The binder covers an exposed strand edge, and the hydrophobic patch beside it, on a FAS1-like dehydratase domain-containing protein from Amycolatopsis coloradensis. All structures and effects on binding here are computational calls from structure prediction, and none is measured.

Target sequence: MEPNEHPPAQKVVTTVEIEVSRQQIRDFTIALGFPADDWDGELTAPATFPLALSMRALESALAQYGAELSEVVHRDQHFAYTRPIHSGDVLTATVSLSDSESIAKAGVITAITEIDDMSGNHVCTSTSTIVALATPGRRAG

Starting minibinder, 66 residues: MRDLLRFLEWLQAAAEADRRRDDDGDRETVRAVSPPGDLDDFRSFSRAEVVFDPKGDTVSIRFEYP

Predicted structure:
């Protein structure tokens, strides 16, 4: 018996295995404009880190739809964790997107990244809502 | 160019500001965050509302554009 919850159909577009290193976390933290953590032990990734894990897949998917990053806006982002991500984690990130028919109808791309550890335990779900900039009439300004 | 990188900057800034104000752990925290004033090559959002779940297990962000 499955729940009757059928949002717009999602298609898996990529699955990647990622080993989270101390350097990746430090680089991400510095790129965000924060001081590097000088703790020598295990580092905890910032709450927004999962977006970095899926960004390449998102860019590729937008390009497949003929859209560049300048033609869309990131409207909503949601992260749901069961636990934080730490340096040393080996994770599988499975990215799925709204299918092309759903995108054409709604003008919205929903990207879901499921992050699991190598034992199959769920770690985080990242959901991005990306909206196409609507210019129905091409009018020169 | 990468709206996602600029997006990540704003998410982290919002999360950091929330940690500094953590005196009510049982309430959702709604926060409006504006981008820095030096975004000449990227114009992503004018404002973001950040909501943290009381348990700290979820973060929801709504971006507003001009």
């Amino acid at each position: 018996m499955e729940p009757n919850e059928h949002p717009p159909a999602q298609k898996v577009v990529t699955t990647v295995e990622i080993e989270v290193s101390r350097q990746q976390i430090r680089d991400f933290t510095i790129a965000l404009g924060f001081p590097a953590d000088d703790w020598d032990g295990e580092l905890t990734a910032p709450a927004t880190f999962p977006l970095a894990l899926s960004m390449r897949a998102l860019e590729s998917a937008l390009a497949q739809y003929g859209a560049e990053l300048s033609e869309v806006v990131h409207r909503d982002q949601h992260f749901a964790y069961t636990r934080p991500i730490h340096s040393g984690d080996v994770l599988t990130a499975t990215v799925s997107l709204s299918d092309s028919e759903s995108i054409a109808k709604a003008g919205v791309i929903t990207a879901i990244t499921e992050i699991d550890d190598m034992s199959g335990n769920h770690v985080c779900t990242s959901t991005s809502t990306i909206v196409a900039l609507a210019t129905p009439g091409r009018r020169a300004g | 160019m990468r709206d996602l990188l600029r997006f990540l900057e704003w998410l982290q800034a919002a999360a950091e500001a929330d940690r500094r104000r953590d005196d009510d752990g049982d309430r959702e925290t709604v926060r409006a965050v504006s981008p820095p004033g030096d975004l000449d090559d990227f114009r992503s959002f004018s404002r973001a509302e950040v909501v943290f779940d009381p348990k700290g297990d979820t973060v929801s962000i709504r971006f507003e554009y001009p």

At the start, the binder's third strand pairs with the target's edge strand: binder D57, V59, I61 and F63 make backbone hydrogen bonds to target Y81, F79, Q77 and R75, respectively. The binder's first helix lies over target L32, F34, L51 and M55. Substitutions always refer to the binder, and each variant is compared with the parent sequence, the best design up to that point.

## Variant 1

Predicted binding after D57I + I61S is far weaker. Both positions belong to the pairing strand, where I61 also rests against target Q77, and the variant has no reliable placement on the target. Serine offers less nonpolar surface and favors strands less than isoleucine, which may contribute, though D57I could also be responsible.

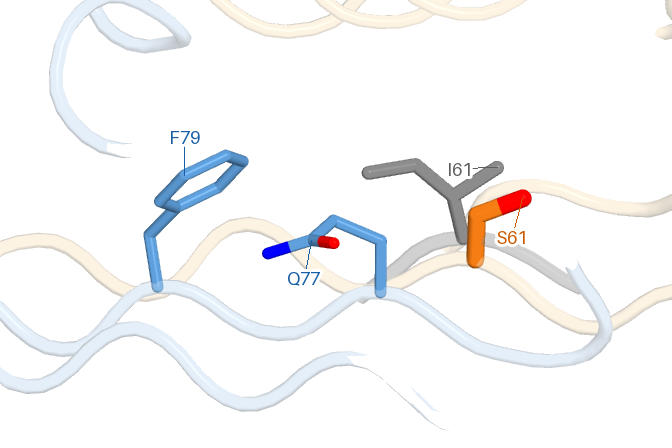
I61S near target Q77 and F79, with the old side chain gray, the new one orange and target residues blue. Throughout, dashed lines are the polar contacts of just the one model drawn; the text goes by what most predictions agree on, which may be fewer bonds.

## Variant 2

With L8F + E9Q + F63Y in place, modelled binding is about the same as for the parent sequence. On the helix, F8 reaches beyond target L51 to M55 and H74, and Q9 adds target F28 and A31 to its L32 contact. Y63 behaves like the phenylalanine, while binder S60 loses its hydrogen bond to target H78. The broader contact brings no net gain, so the parent stays.

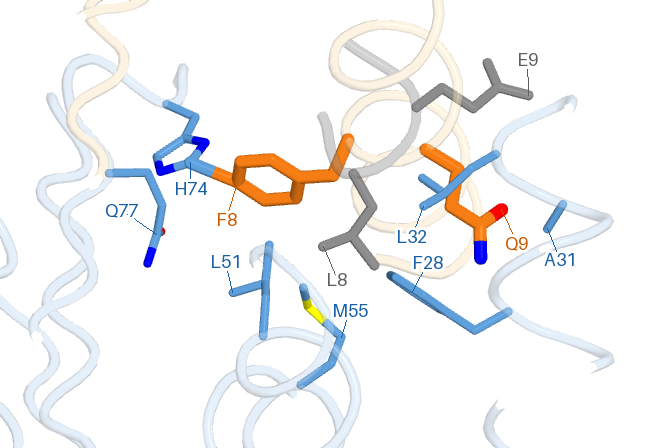
L8F + E9Q with target F28, A31, L32, L51, M55 and H74.

## Variant 3

Judged against the parent sequence, M1S + W10L + F42P confers improved predicted binding. S1 gives up a faint contact with target L69, position 10 remains off the interface, and loop residue P42 just grazes target L133. The binder also shifts: its A15 meets target F34, while its L5, L8 and E9 leave target M55, L51 and L32, respectively. The gain may come from this reseating rather than any new side-chain contact. All three substitutions carry forward.

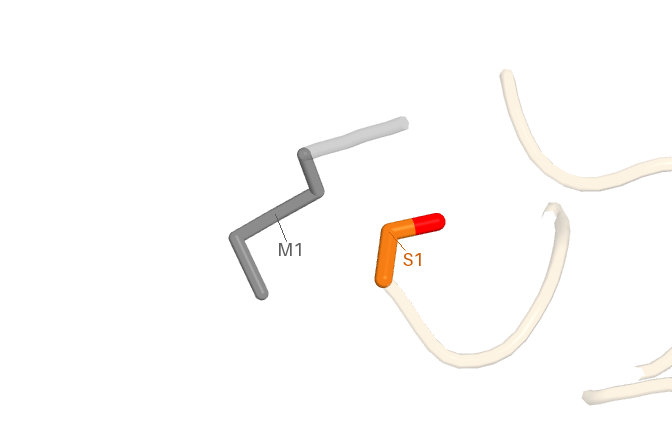
M1S, with the old binder laid onto the new pose and no target residue close enough to draw.

## Variant 4

L11M + D57N + F63Y appears detrimental to predicted binding. Helix residue M11 keeps the leucine's contacts with target L32 and T48 and adds F28, and binder L8 settles against target L32. N57 and Y63 preserve the strand pairing. These contacts do not explain the decline, and the parent is retained.

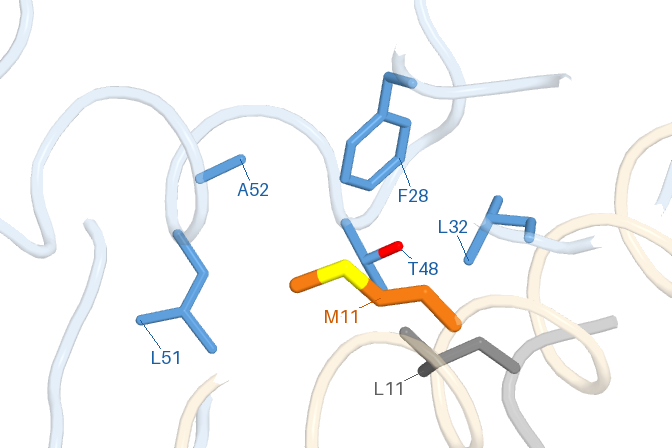
L11M among target F28, L32, T48 and L51.

## Variant 5

Computed binding after F7V + V59F is far weaker. Shortening helix residue 7 removes its contact with target L51. On the strand, F59 still pairs with target F79 and also touches A47 and Y81. The binder moves, bringing its L8 onto target T48 and L51 but taking its A15 off target F34. Lost helix packing or crowding by the new ring could each account for the drop.

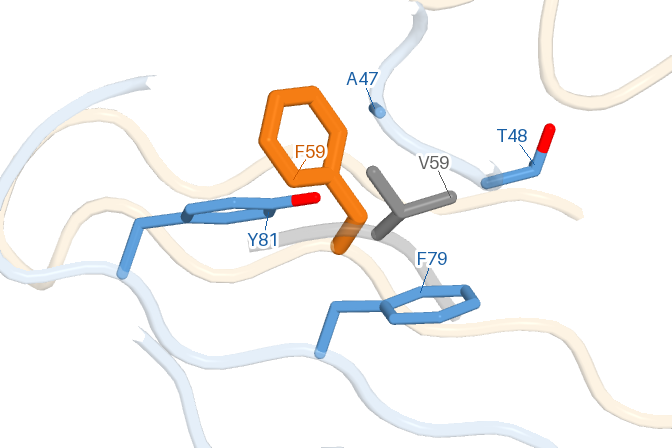
V59F beside target A47, T48, F79 and Y81.

## Variant 6

With P42V + I61T in place, predicted binding is much weaker than for the parent sequence. The model no longer docks the binder with confidence. Threonine keeps isoleucine's branched shape but is smaller and polar, perhaps a poorer partner for target Q77. Replacing the proline near target L133 may also loosen the binder's loop.

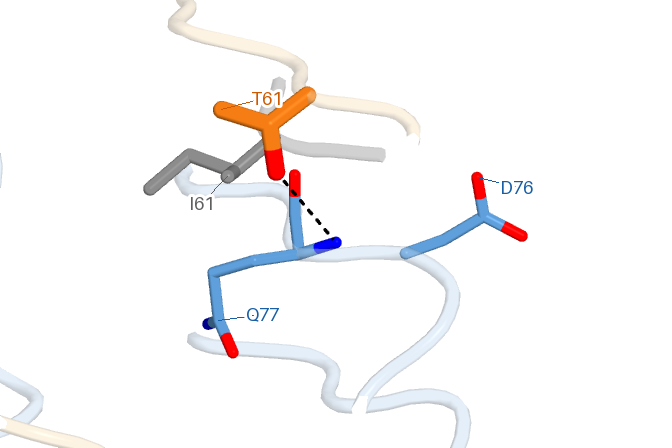
I61T next to target D76 and Q77.

## Variant 7

Judged against the parent sequence, T58L + Y65F confers greatly diminished modelled binding. In the parent, T58 lies against target H78 and A80, and Y65 covers target V73 and H74 while hydrogen bonding to the H74 backbone. The variant finds no dependable pose. Losing the tyrosine hydroxyl or the strand-favoring threonine is a plausible cause.

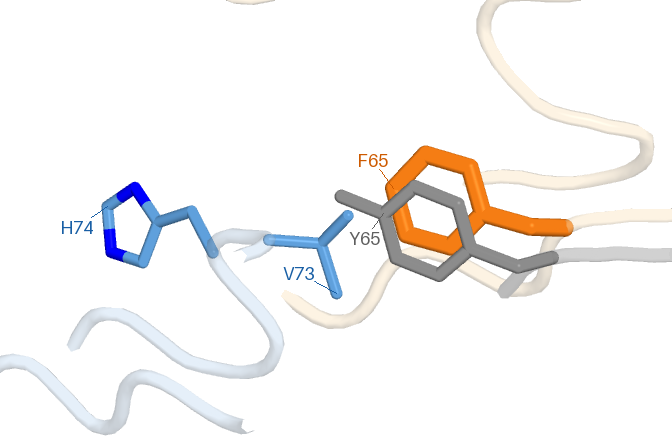
Y65F near target V73 and H74, with the variant laid onto the earlier design's pose.

## Variant 8

R43F + V59L appears strongly detrimental to predicted binding. Loop residue R43 lies along target S70 and L133, whereas F43 contacts target E71 and V73 instead. L59 keeps both the backbone pairing and the packing with target F79. The visible change is in the loop, but leucine's lower strand preference could matter too.

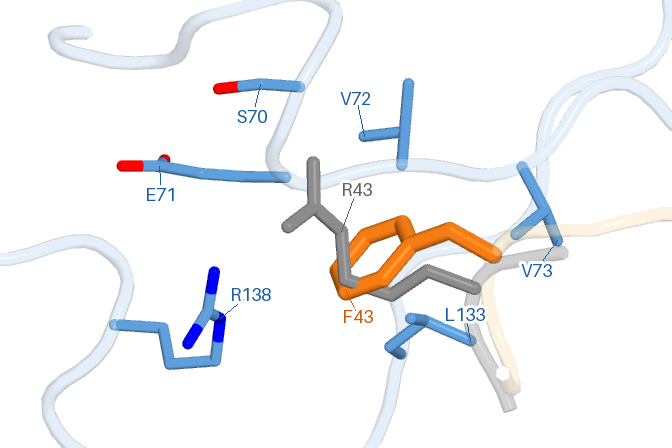
R43F with target S70, E71, V73 and L133.

## Variant 9

Predicted binding after Q12H + I61P + F63D is far weaker. The parent's Q12 sits over target L32, G33 and F34, and its I61 and F63 pair with target Q77 and R75. Here the binder's position becomes uncertain. Proline lacks the backbone NH used in strand pairing, and aspartate cannot replace a ring against target H74, so several causes are likely.

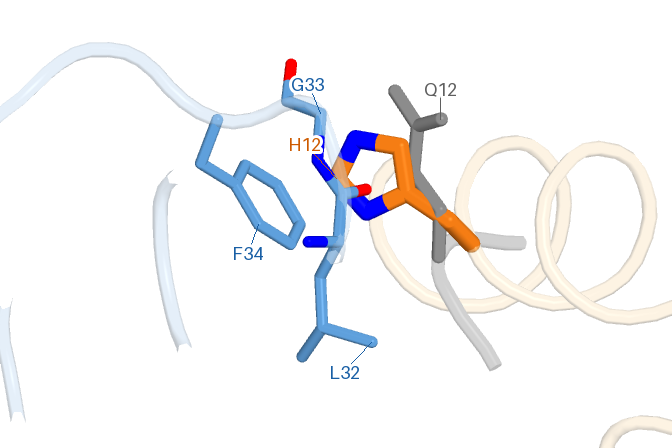
Q12H near target L32, G33 and F34, with the variant laid onto the earlier design's pose.

## Variant 10

With L8I + A15I + V59E in place, computed binding is much weaker than for the parent sequence. No convincing complex emerges. Glutamate puts a charge where valine meets the hydrophobic target F79, which is probably costly. Isoleucine also suits helices less well than the residues it replaces at position 8, near target A31 and L32, and position 15, against target F34.

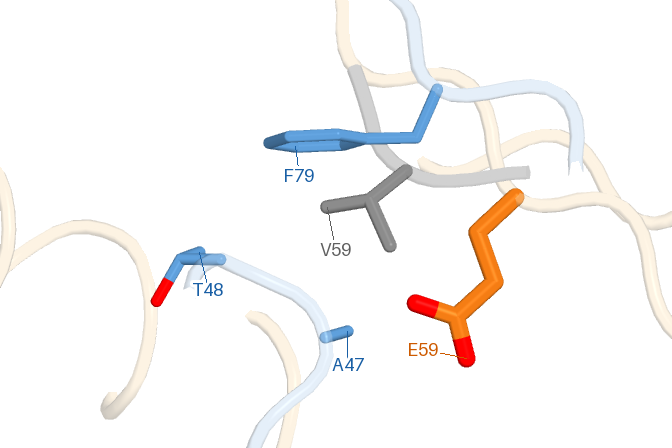
V59E beside target A47, T48 and F79.

## Variant 11

Judged against the parent sequence, R43A + F63L + Y65A confers sharply diminished predicted binding. The substitutions remove the rings covering target V73, H74 and R75 and the long side chain reaching target S70 and L133. The model cannot place the binder reliably, which suggests that this end of the interface depends on these large residues as a group.

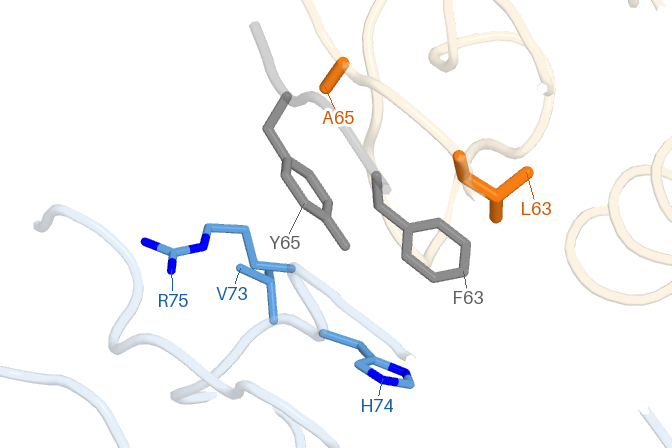
F63L + Y65A at target V73, H74 and R75, with the variant laid onto the earlier design's pose.

## Variant 12

L8N + L11F appears detrimental to modelled binding. N8 makes fuller contact with target L32 than the leucine does, and F11 adds target F34 to L32 and T48. Binder Q12, however, loses target L32. The larger ring may disturb how the helix sits, although the asparagine's share is unknown.

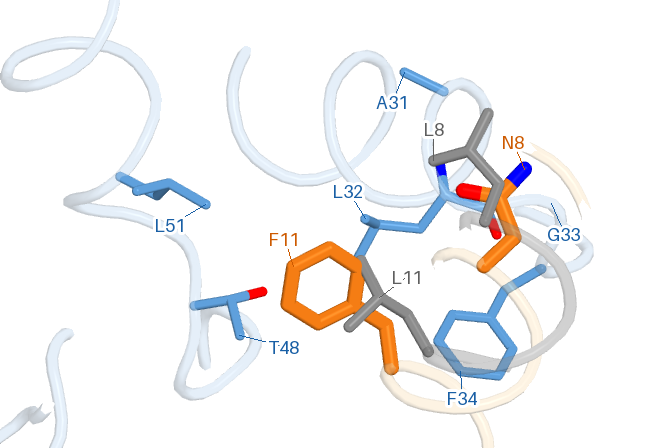
L8N + L11F with target A31, L32, F34, T48 and L51.

## Variant 13

Predicted binding after L11F + E16K is weaker. This time F11 adds target L51, while K16 only brushes the target F34 that E16 lies against. Binder R43 gains target V73. A second decline with L11F hints that extra bulk is unhelpful here, but neither variant tests it alone.

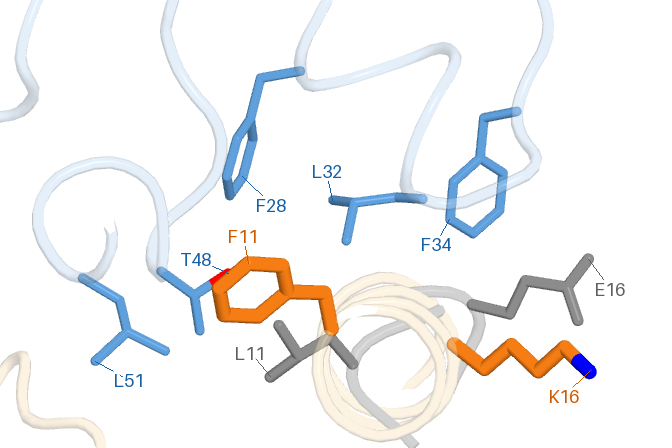
L11F + E16K near target L32, F34, T48 and L51.

## Variant 14

With Q12F + V59S in place, computed binding is far weaker than for the parent sequence. The binder has no well-defined pose. Serine removes nonpolar surface facing target F79, and phenylalanine sets a rigid ring where glutamine fits against target L32, G33 and F34. Larger, charged and small polar replacements for V59 have now all accompanied large losses, suggesting that valine's particular shape matters.

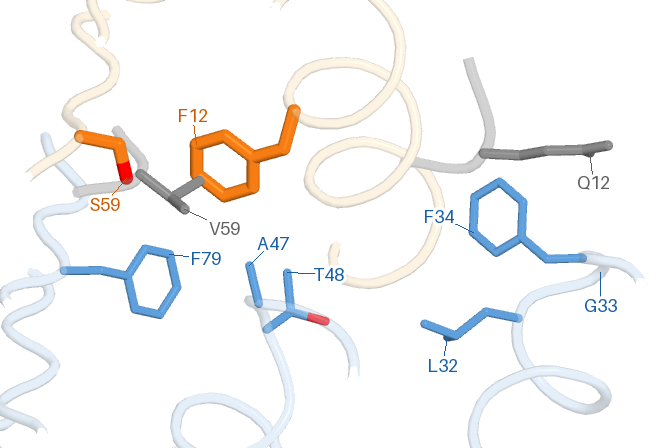
Q12F + V59S with target L32, G33, F34 and F79.

## Variant 15

Judged against the parent sequence, L8M + L11K + P42L confers diminished predicted binding. None of the new residues holds a lasting contact, so position 11 gives up target L32 and T48. The binder shifts, its Q12 leaving target L32 and its R43 gaining target V73. A charged lysine probably suits the hydrophobic patch poorly.

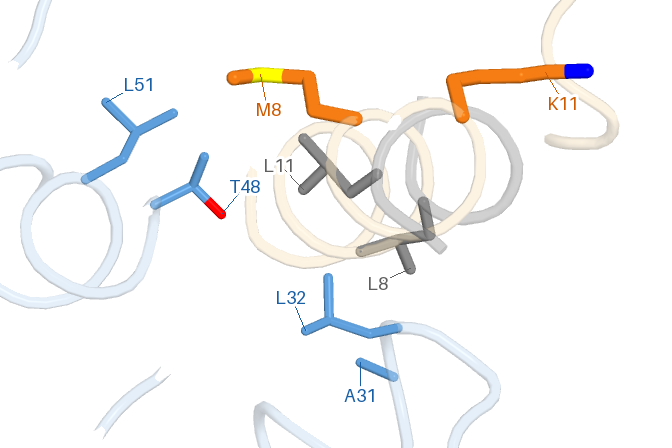
L8M + L11K near target A31, L32, T48 and L51.

## Variant 16

F7L + A17F + R43G appears detrimental to computed binding. L7 no longer reaches target L51, and position 17 stays off the interface. G43 loses target S70 and only skims V73 and L133. Binder R62 is no longer close to the like-charged target R75, but any relief seems outweighed by the lost packing. The parent is still variant 3.

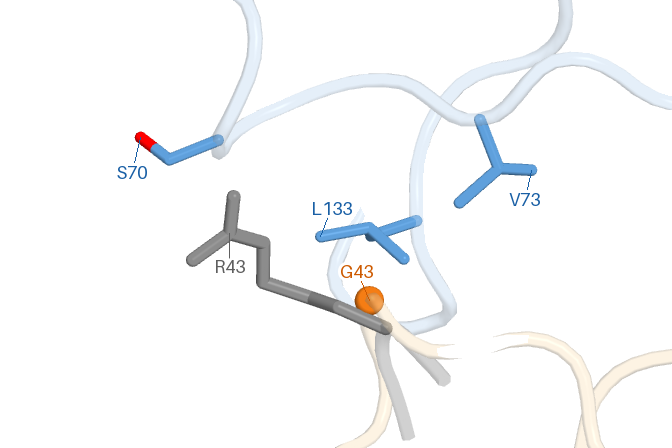
R43G near target S70, V73 and L133.

## Variant 17

Predicted binding after L5P + A32V is stronger. Neither binder position has a persistent target contact before or after, so contacts do not explain the gain. Proline near the start of the helix and valine in the first strand may affect the binder's own fold. Both carry forward.

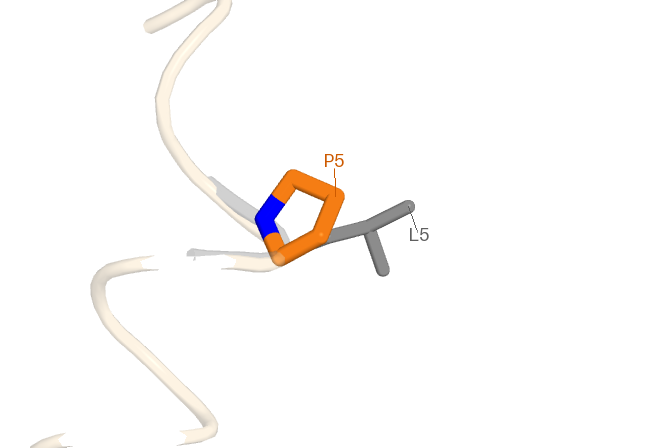
L5P, with no target residue close enough to draw.

## Variant 18

With G56A + S60D in place, modelled binding is stronger than for the parent sequence. S60 only grazes target Q77 and H78, whereas D60 lies against H78 and hydrogen bonds to it, as suits a carboxylate beside histidine. A56 loses a marginal contact with target Y81. Binder A15 gains target L32 and binder F52 gains target T48, while binder E16 leaves target F34. The new bond plausibly helps, though its effect is not isolated. Both substitutions are kept.

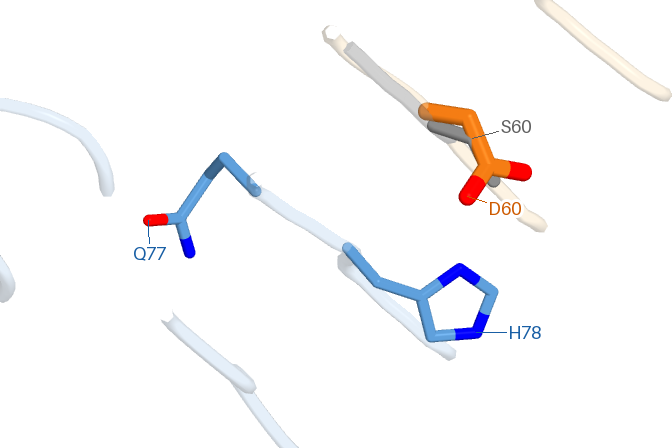
S60D with target Q77 and H78.

## The resulting design

Variant 18 is the best overall, with a confidently modelled interface and far stronger predicted binding than the start. It carries M1S + L5P + W10L + A32V + F42P + G56A + S60D.

Final sequence: SRDLPRFLELLQAAAEADRRRDDDGDRETVRVVSPPGDLDDPRSFSRAEVVFDPKADTVDIRFEYP

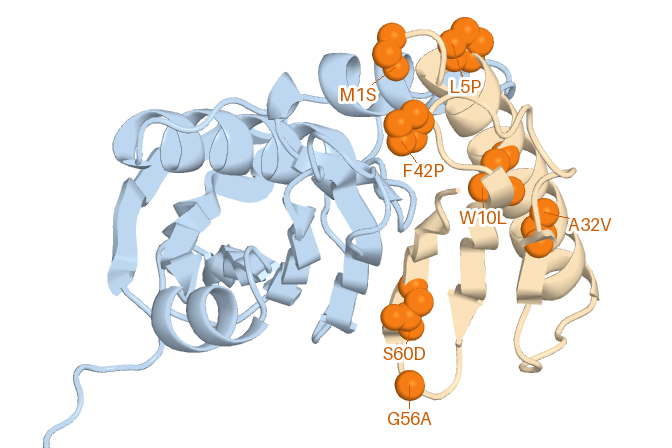
The whole final complex, with the target pale blue, the binder pale orange and side chains that differ from the start as orange spheres.

## What this target wants

The predictions favor a binder strand paired along target R75 to Y81. Its side chains are best kept branched and nonpolar at V59 and I61, facing target F79 and Q77, and aromatic at F63 and Y65, over target V73 to R75. Between them, T58 covers target H78 and A80, and D60 supplies a hydrogen-bond acceptor for H78.

On the helix, they favor hydrophobic F7 and L11 against target L51, a small A15 against target L32 and F34, and a polar Q12, which ends up hydrogen bonded to the target A31 backbone. Binder R19 and F52 complete this patch at target F34 and at A47 and T48, respectively. In the loop, the long R43 reaches target L133 and bonds to the S70 backbone.

The predictions disfavor proline or polar residues at binder 59 and 61, smaller side chains at 7, 43, 63 and 65, and added bulk or charge at 11. Because substitutions always come in groups, these preferences are inferences. Additional contacts alone are a poor guide, and positions off the interface are worth exploring.